Client: How does a binder grip an exposed strand edge, where backbone groups need hydrogen-bond partners and aromatic side chains sit beside acidic ones? That is the site on this TIGR00730 family protein from Enterococcus.

The target sequence: MRVTVCCCTRLENEEKLAKTARAIGNALAKNHIELVYCGPLAGLMREIVKGVFEKEGAVIGIYPSGSFAEELPPIVTGSSTYTEFYTDTREEQTQQLLEMSDAYLVLPGGFGTLEELSAVCSFTTLGPLSGKPIGVLMTEGLNDGLKPLLKMFEASSFAWAELSETLFFLSDVESLIQRLAAMGSGKECLAG

The starting minibinder: GPHPTRIFASNESLIGYAANYGLDLTGVPAAELARLREAAKHLSREELVDRIRELARRFPARR

Computed backbone of the complex, before any changes:
């Protein structure tokens, strides 16, 4: 099973978020979930990847081969696995980031989180791969406003009804990851 | 070992990797790379790998 993680790459002054990012990485690996990501290994993403490798999990990085990218390779340790997937363009990178995974995890962030959540919601409701679960980590302040906003969209007929079945919000990391695993792994496993 | 597994979505992705990350094609003139990219639209993956190896041999990368 694969989960794409959407998060802010800045980690300045937020020790709590760094600990949460490590816990997410640990929980992904413990649940046998492959982490899918794109972009630089910095901020929260770096901490998530470290958390995955600490528990001997697997990571897939998606990179555009047609543009120059200066990224440090991840440190692979123990039985951890790392796969590099190369696309022709940045547009194809984004497409693979969404298509390769069975579920999506949205972490605390600013307008970048809102942008990413909007893109994932649009892809999963209008695309050929609709119905994939989207888990949003609720933390005080930042992501707490998203649920009322989406309720406003639904009430105003701006949101698609199928999002209410696939989009969910939790504050507990372990519960969030376990629910993603259950919803994403079987397509019919939600009852069992 | 600690080496990553590498997957390429297309022949163009493999050429881009070899030119930008893998260092295999750094010694190859731009005109030859352009010809390779055009030919790659019609090559199998195996044929492309053979062409890349031939170009790397003809135009060795810097140490």
């Amino acid at each position: 099973m694969r989960v794409t993680v959407c998060c802010c790459t800045r980690l300045e002054n937020e020790e709590k978020l760094a600990k949460t990012a490590r816990a997410i990485g640990n929980a992904l690996a413990k649940n046998h979930i492959e982490l899918v990501y794109c972009g630089p290994l910095a901020g929260l993403m770096r901490e998530i990847v470290k958390g995955v490798f600490e528990k001997e999990g697997a990571v897939i990085g998606i990179y555009p081969s047609g543009s120059f990218a200066e990224e440090l390779p991840p440190i692979v340790t123990g039985s951890s696995t790392y796969t590099e997937f190369y696309t022709d363009t940045r547009e194809e990178q984004t497409q693979q980031l969404l298509e390769m995974s069975d579920a999506y995890l949205v972490l605390p962030g600013g307008f970048g989180t809102l942008e990413e959540l909007s893109a994932v919601c649009s892809f999963t409701t209008l695309g050929p791969l609709s119905g994939k679960p989207i888990g949003v980590l609720m933390t005080e302040g930042l992501n707490d406003g998203l649920k009322p906003l989406l309720k406003m969209f639904e009430a105003s007929s701006f949101a698609w009804a199928e999002l209410s079945e696939t989009l969910f919000f939790l504050s507990d990391v372990e519960s969030l990851i376990q629910r993603l695993a259950a919803m994403g792994s079987g397509k019919e496993c939600l009852a069992g | 070992g600690p080496h990553p597994t590498r997957i390429f979505a297309s022949n163009e992705s493999l050429i881009g990797y070899a030119a930008n990350y893998g260092l295999d094609l750094t010694g190859v003139p731009a005109a030859e790379l352009a010809r390779l990219r055009e030919a790659a639209k019609h090559l199998s993956r195996e044929e492309l790998v053979d062409r890349i190896r031939e170009l790397a041999r003809r135009f060795p990368a810097r140490r």

Consultant: It lays its own strand alongside the target's Tyr82 to Tyr86, with a helix next to Tyr86 and Asp88. Below, residues numbered above 63 are the target's, and the rest are the binder's. All structures and effects come from comparing computed models, not from measurement. The best design so far is our reference.

Client: Take lysines in place of Phe8 and Tyr17, which both lie against Tyr86. Tighter, looser or the same?

Consultant: Far looser, by prediction, with no reliable binding arrangement. Removing both rings probably deprives Tyr86 of its cover, though their separate contributions are unknown.

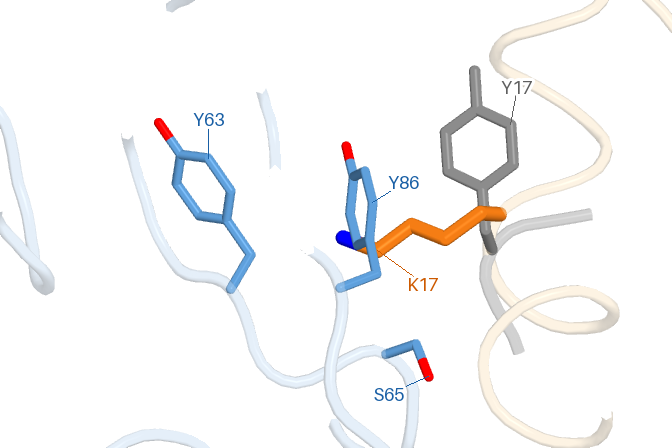
Lysine in place of Tyr17, overlaid on the earlier pose near Ser65 and Tyr86; close-ups show old side chains gray, new ones orange and target residues blue. In every panel, a dashed line is a polar contact in that particular model; the description keeps to bonds found in a majority of the models.

Client: Does tyrosine in place of Phe8 alone, the strand residue against Tyr86, compromise binding?

Consultant: Yes, severely in the prediction, which again finds no dependable pose. The only addition is a hydroxyl, and there are no trustworthy contacts to explain its cost.

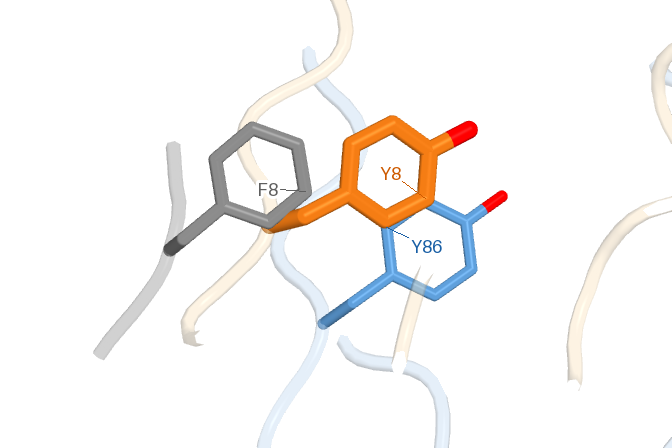
Tyrosine in place of Phe8, beside Tyr86.

Client: Ala9, in the loop after the strand, touches Phe85 and bonds backbone to backbone with Tyr86. Does glutamate there, with histidine in place of Tyr17 beside Tyr86, reduce affinity?

Consultant: Yes, predicted affinity falls sharply and the placement is uncertain. Glutamate may be repelled by Asp88 and Glu92, or histidine may cover Tyr86 poorly.

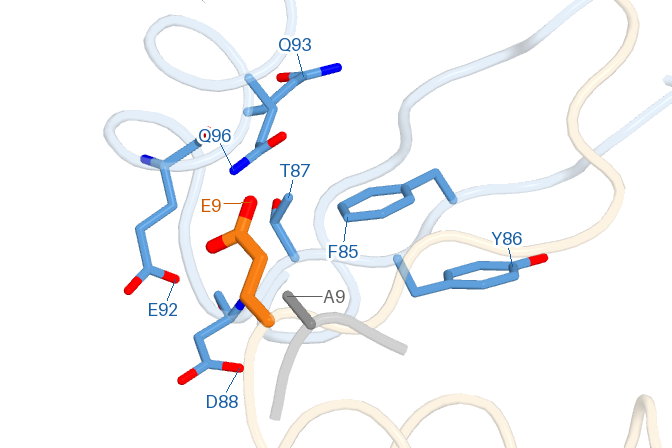
Glutamate in place of Ala9, overlaid on the earlier pose near Phe85, Asp88 and Glu92.

Client: What is the verdict on lysine in place of Ile7? That strand residue rests on Thr83 and Phe85 and pairs with the backbone of Glu84 and Tyr86.

Consultant: Much tighter, as modelled, so this becomes the reference. Lysine keeps the same contacts, while Arg6 leaves Tyr86, which hardly explains the gain. Perhaps its hydrocarbon stem covers the target while its charged tip suits the surrounding water.

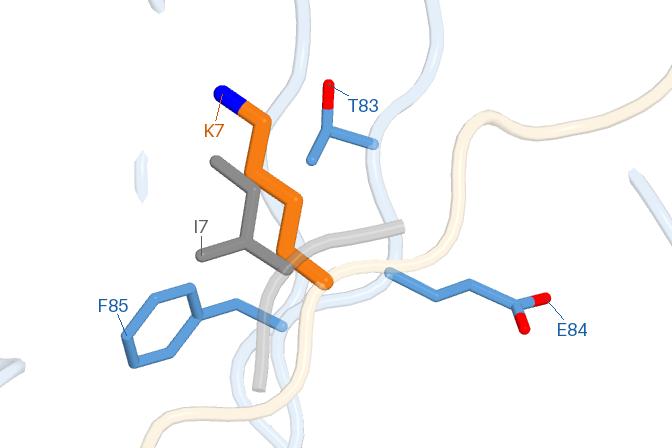
Lysine in place of Ile7, with Thr83, Glu84 and Phe85.

Client: Does tyrosine in place of Pro4, which sits against Tyr82 and Glu84 just before the strand, compromise binding?

Consultant: Yes, the predicted loss is large. Tyrosine keeps both neighbours, reaches Pro73 and hydrogen-bonds to Glu84, although Asn20 loses Phe68. Proline's rigidity may matter more than the extra contacts.

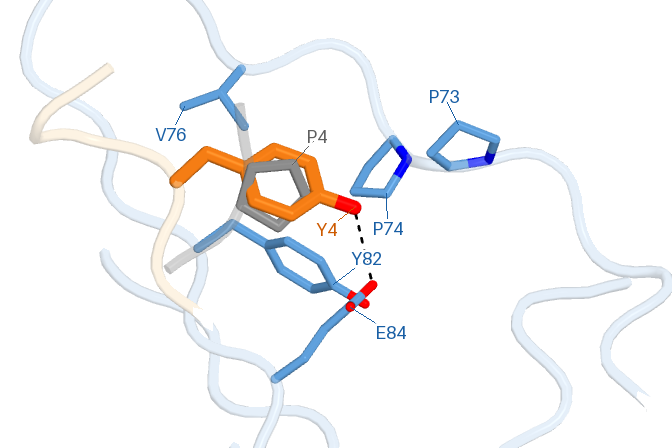
Tyrosine in place of Pro4, with Pro73, Tyr82 and Glu84.

Client: Consider isoleucine in place of Lys7, over Thr83 and Phe85, with leucine in place of Ala9, beside Phe85. Is affinity reduced?

Consultant: Yes, it is expected to drop steeply. Isoleucine keeps lysine's contacts, and leucine adds Gln96. Undoing the earlier gain at position 7 could be explanation enough, so leucine's own effect is unclear.

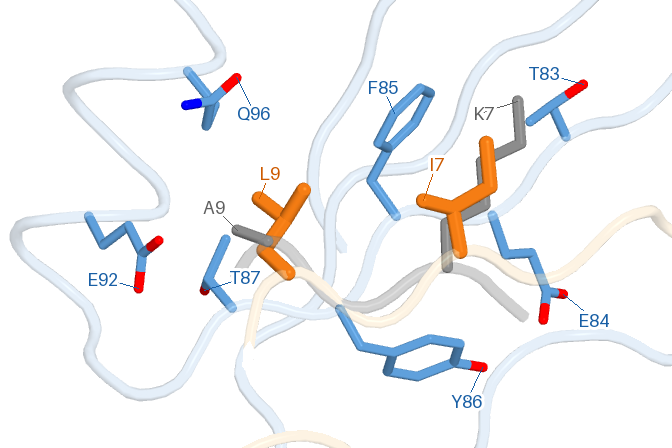
Isoleucine in place of Lys7 and leucine in place of Ala9, with Thr83, Phe85 and Gln96.

Client: And glutamate in place of Lys7, on the same Thr83 and Phe85 surface: tighter, looser or the same?

Consultant: About the same in the prediction, so lysine stays. The local contacts persist, and Arg45 gains a salt bridge to Glu70. Tolerating a charge reversal suggests that a flexible, polar side chain matters more than its sign.

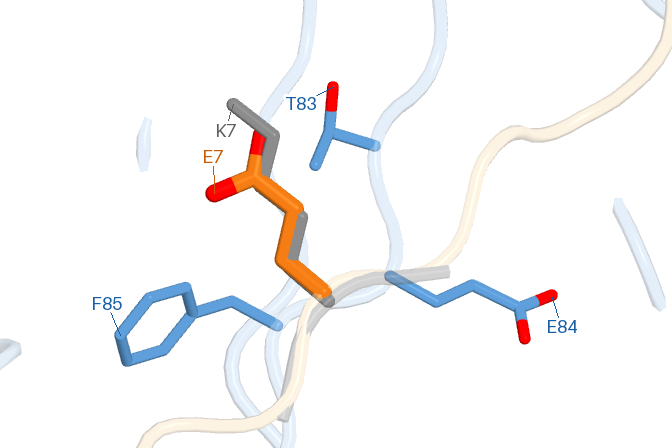
Glutamate in place of Lys7, with Thr83, Glu84 and Phe85.

Client: Does aspartate in place of Pro4, next to Tyr82 and Glu84, compromise binding?

Consultant: Yes, modelled binding weakens. Aspartate only grazes Tyr82 and loses Glu84. A new backbone bond from His3 to Tyr82 and a salt bridge from Arg45 to Glu84 do not compensate. As with tyrosine, losing proline's constraint may be the cost.

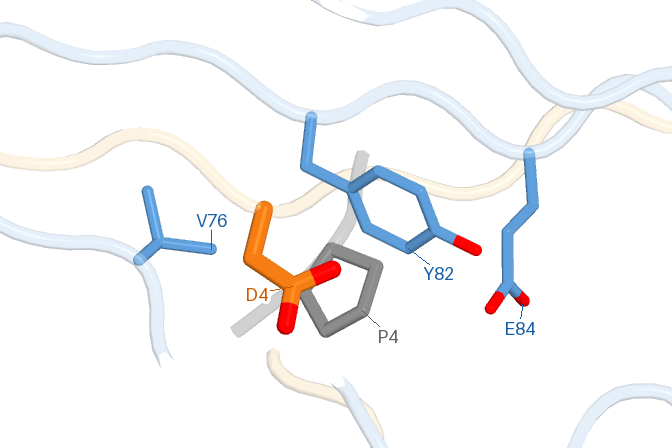
Aspartate in place of Pro4, with Val76, Tyr82 and Glu84.

Client: Now glutamine in place of Ala9, beside Phe85, and lysine in place of Glu12, a helix residue that just brushes Ser65 and Asp88. Does affinity fall?

Consultant: No, predicted affinity rises, and both replacements enter the reference. Gln9 keeps the backbone bond to Tyr86, trades Phe85 for Thr87, and hydrogen-bonds to Glu92 and the Asp88 backbone. Lys12 and Ser13 settle against Asp88. A neutral hydrogen-bond donor and a positive charge plausibly suit this acidic patch, but the credit cannot be divided.

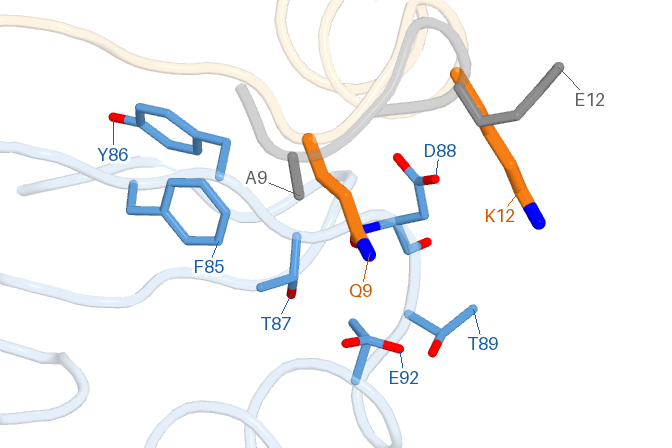
Glutamine in place of Ala9 and lysine in place of Glu12, with Thr87, Asp88 and Glu92.

Client: Gln9 bonds to Asp88 and Glu92, and Ser13 in the helix bonds to Tyr86 and Asp88. Your verdict on arginine in place of Gln9 with threonine in place of Ser13?

Consultant: Much looser, the models suggest. Arginine forms a salt bridge with Glu92 but loses the Asp88 backbone bond, and threonine loses the bond to Tyr86's backbone. Precise hydrogen bonding may outweigh charge attraction, though either replacement could be responsible.

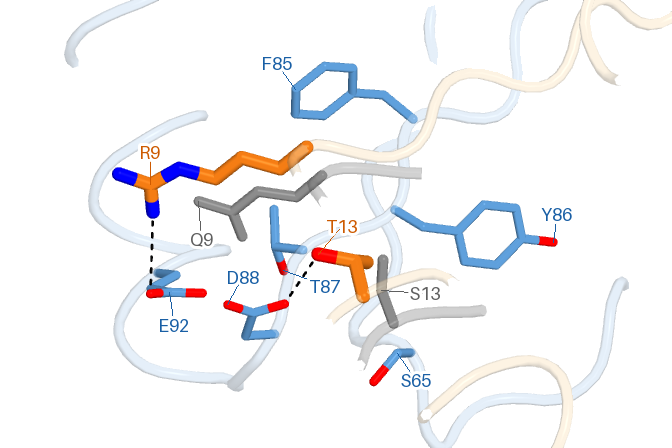
Arginine in place of Gln9 and threonine in place of Ser13, with Tyr86, Asp88 and Glu92.

Client: Asn20, further along the helix, touches Gly66 and Phe68 and bonds to the Ser67 backbone. Does arginine in its place compromise binding?

Consultant: No, it is predicted to roughly match the reference, which keeps asparagine. Arginine retains the Ser67 bond and Phe68 contact, leaves Gly66 and adds a hydrogen bond to Tyr86. Either donor apparently serves this loop.

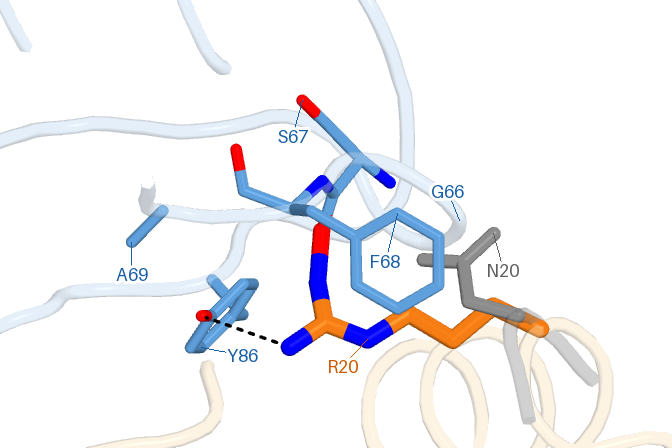
Arginine in place of Asn20, with Ser67, Phe68 and Tyr86.

Client: Does tyrosine in place of Phe8, against Tyr86, reduce affinity alongside valine in place of Tyr21? That helix residue has no consistent target contact in the reference.

Consultant: Yes, computed affinity decreases. This time Tyr8 holds a pose against Tyr86, while Val21 makes no lasting contact. The contacts offer no explanation, although the loss agrees with the earlier result for tyrosine alone.

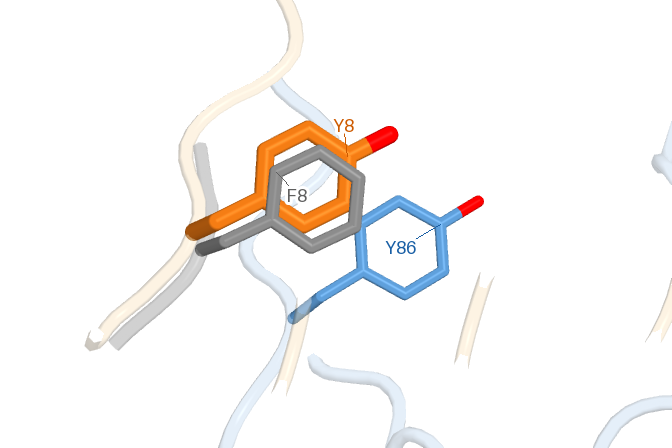
Tyrosine in place of Phe8, next to Tyr86.

Client: Thr5 pairs with the backbone of Tyr82 and Glu84, and Tyr17 leans on Tyr86. With asparagine in place of Thr5 and isoleucine in place of Tyr17, is binding tighter, looser or the same?

Consultant: Far looser, according to the prediction. Asparagine keeps the pairing and touches Thr83. Isoleucine meets Ser67, Phe68 and Tyr86; Arg45 and Leu48 also reach Phe68, but Asn20 loses its Ser67 bond. The helix may sit differently without tyrosine, or asparagine may favor a strand less than threonine does.

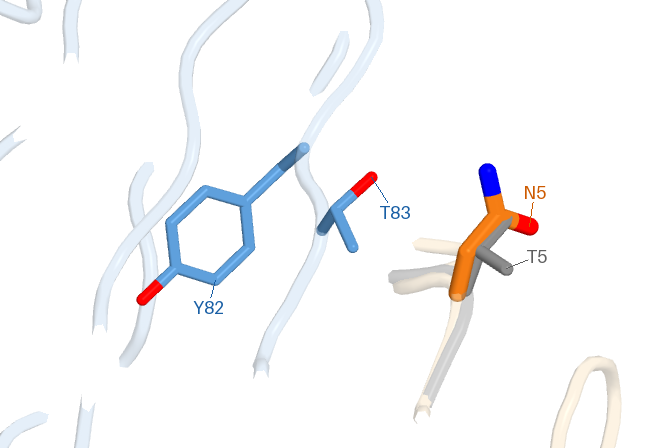
Asparagine in place of Thr5, with Tyr82 and Thr83.

Client: Does arginine in place of Lys7, across Thr83 and Phe85, compromise binding?

Consultant: No, predicted binding is about level, and lysine remains. The contacts are unchanged, which fits the idea that several flexible, charged side chains can fill this position.

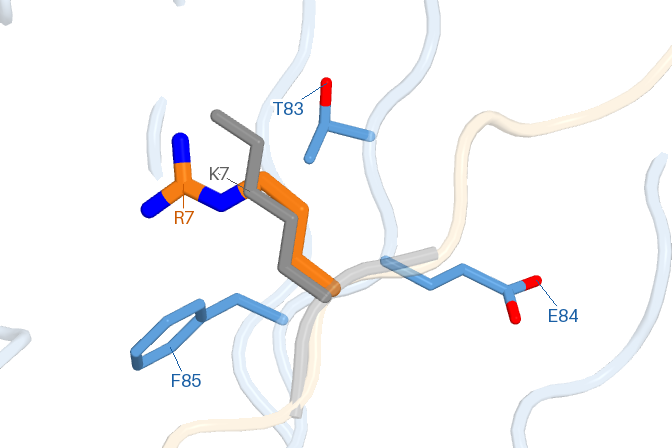
Arginine in place of Lys7, with Thr83, Glu84 and Phe85.

Client: Take methionine in place of Gln9, the partner of Asp88 and Glu92, with tryptophan in place of Gly16, a helix residue skimming Ser65 and Gly66. Is affinity reduced?

Consultant: Yes, the expected affinity is lower. Methionine adds contacts with Phe85 and Gln96 but cannot make glutamine's side-chain hydrogen bonds. Tryptophan rests against Ser65. The lost bonds are a plausible cause, as is tryptophan's bulk.

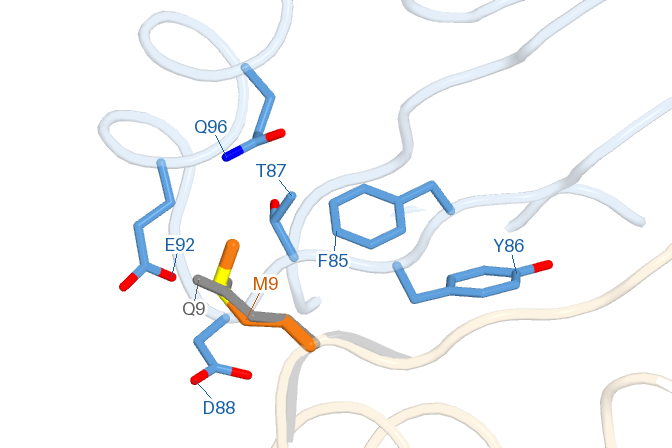
Methionine in place of Gln9, with Phe85, Asp88, Glu92 and Gln96.

Client: Which design comes out best?

Consultant: The one carrying Lys7, Gln9 and Lys12. It has a confidently modelled interface and is predicted to bind far better than the start.

Its sequence: GPHPTRKFQSNKSLIGYAANYGLDLTGVPAAELARLREAAKHLSREELVDRIRELARRFPARR

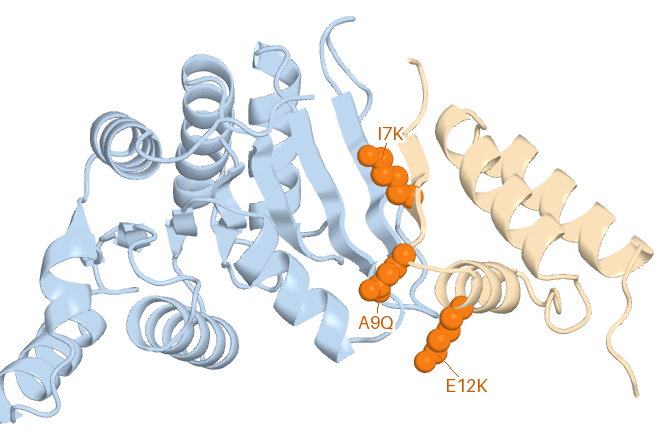
The final complex, with the target pale blue, the binder pale orange and side chains that differ from the start as orange spheres.

Client: So what does this target want from a binder?

Consultant: The predictions favor backbone pairing from binder positions 5, 7 and 9 to Tyr82, Glu84 and Tyr86, with proline at 4 and Arg6 bridging to Glu84. Position 7 suits a flexible, charged side chain of either sign. Phe8 and Tyr17 flank Tyr86. Around Asp88 and Glu92, the favored set is Gln9, Ser10, Lys12 and Ser13, while position 20 accepts asparagine or arginine as a donor to the Ser67 backbone.

They argue against isoleucine at 7, tyrosine at 8, and tyrosine or aspartate at 4. Replacing Tyr17, Ser13 or Gln9 also looks risky, although that evidence comes only from paired replacements.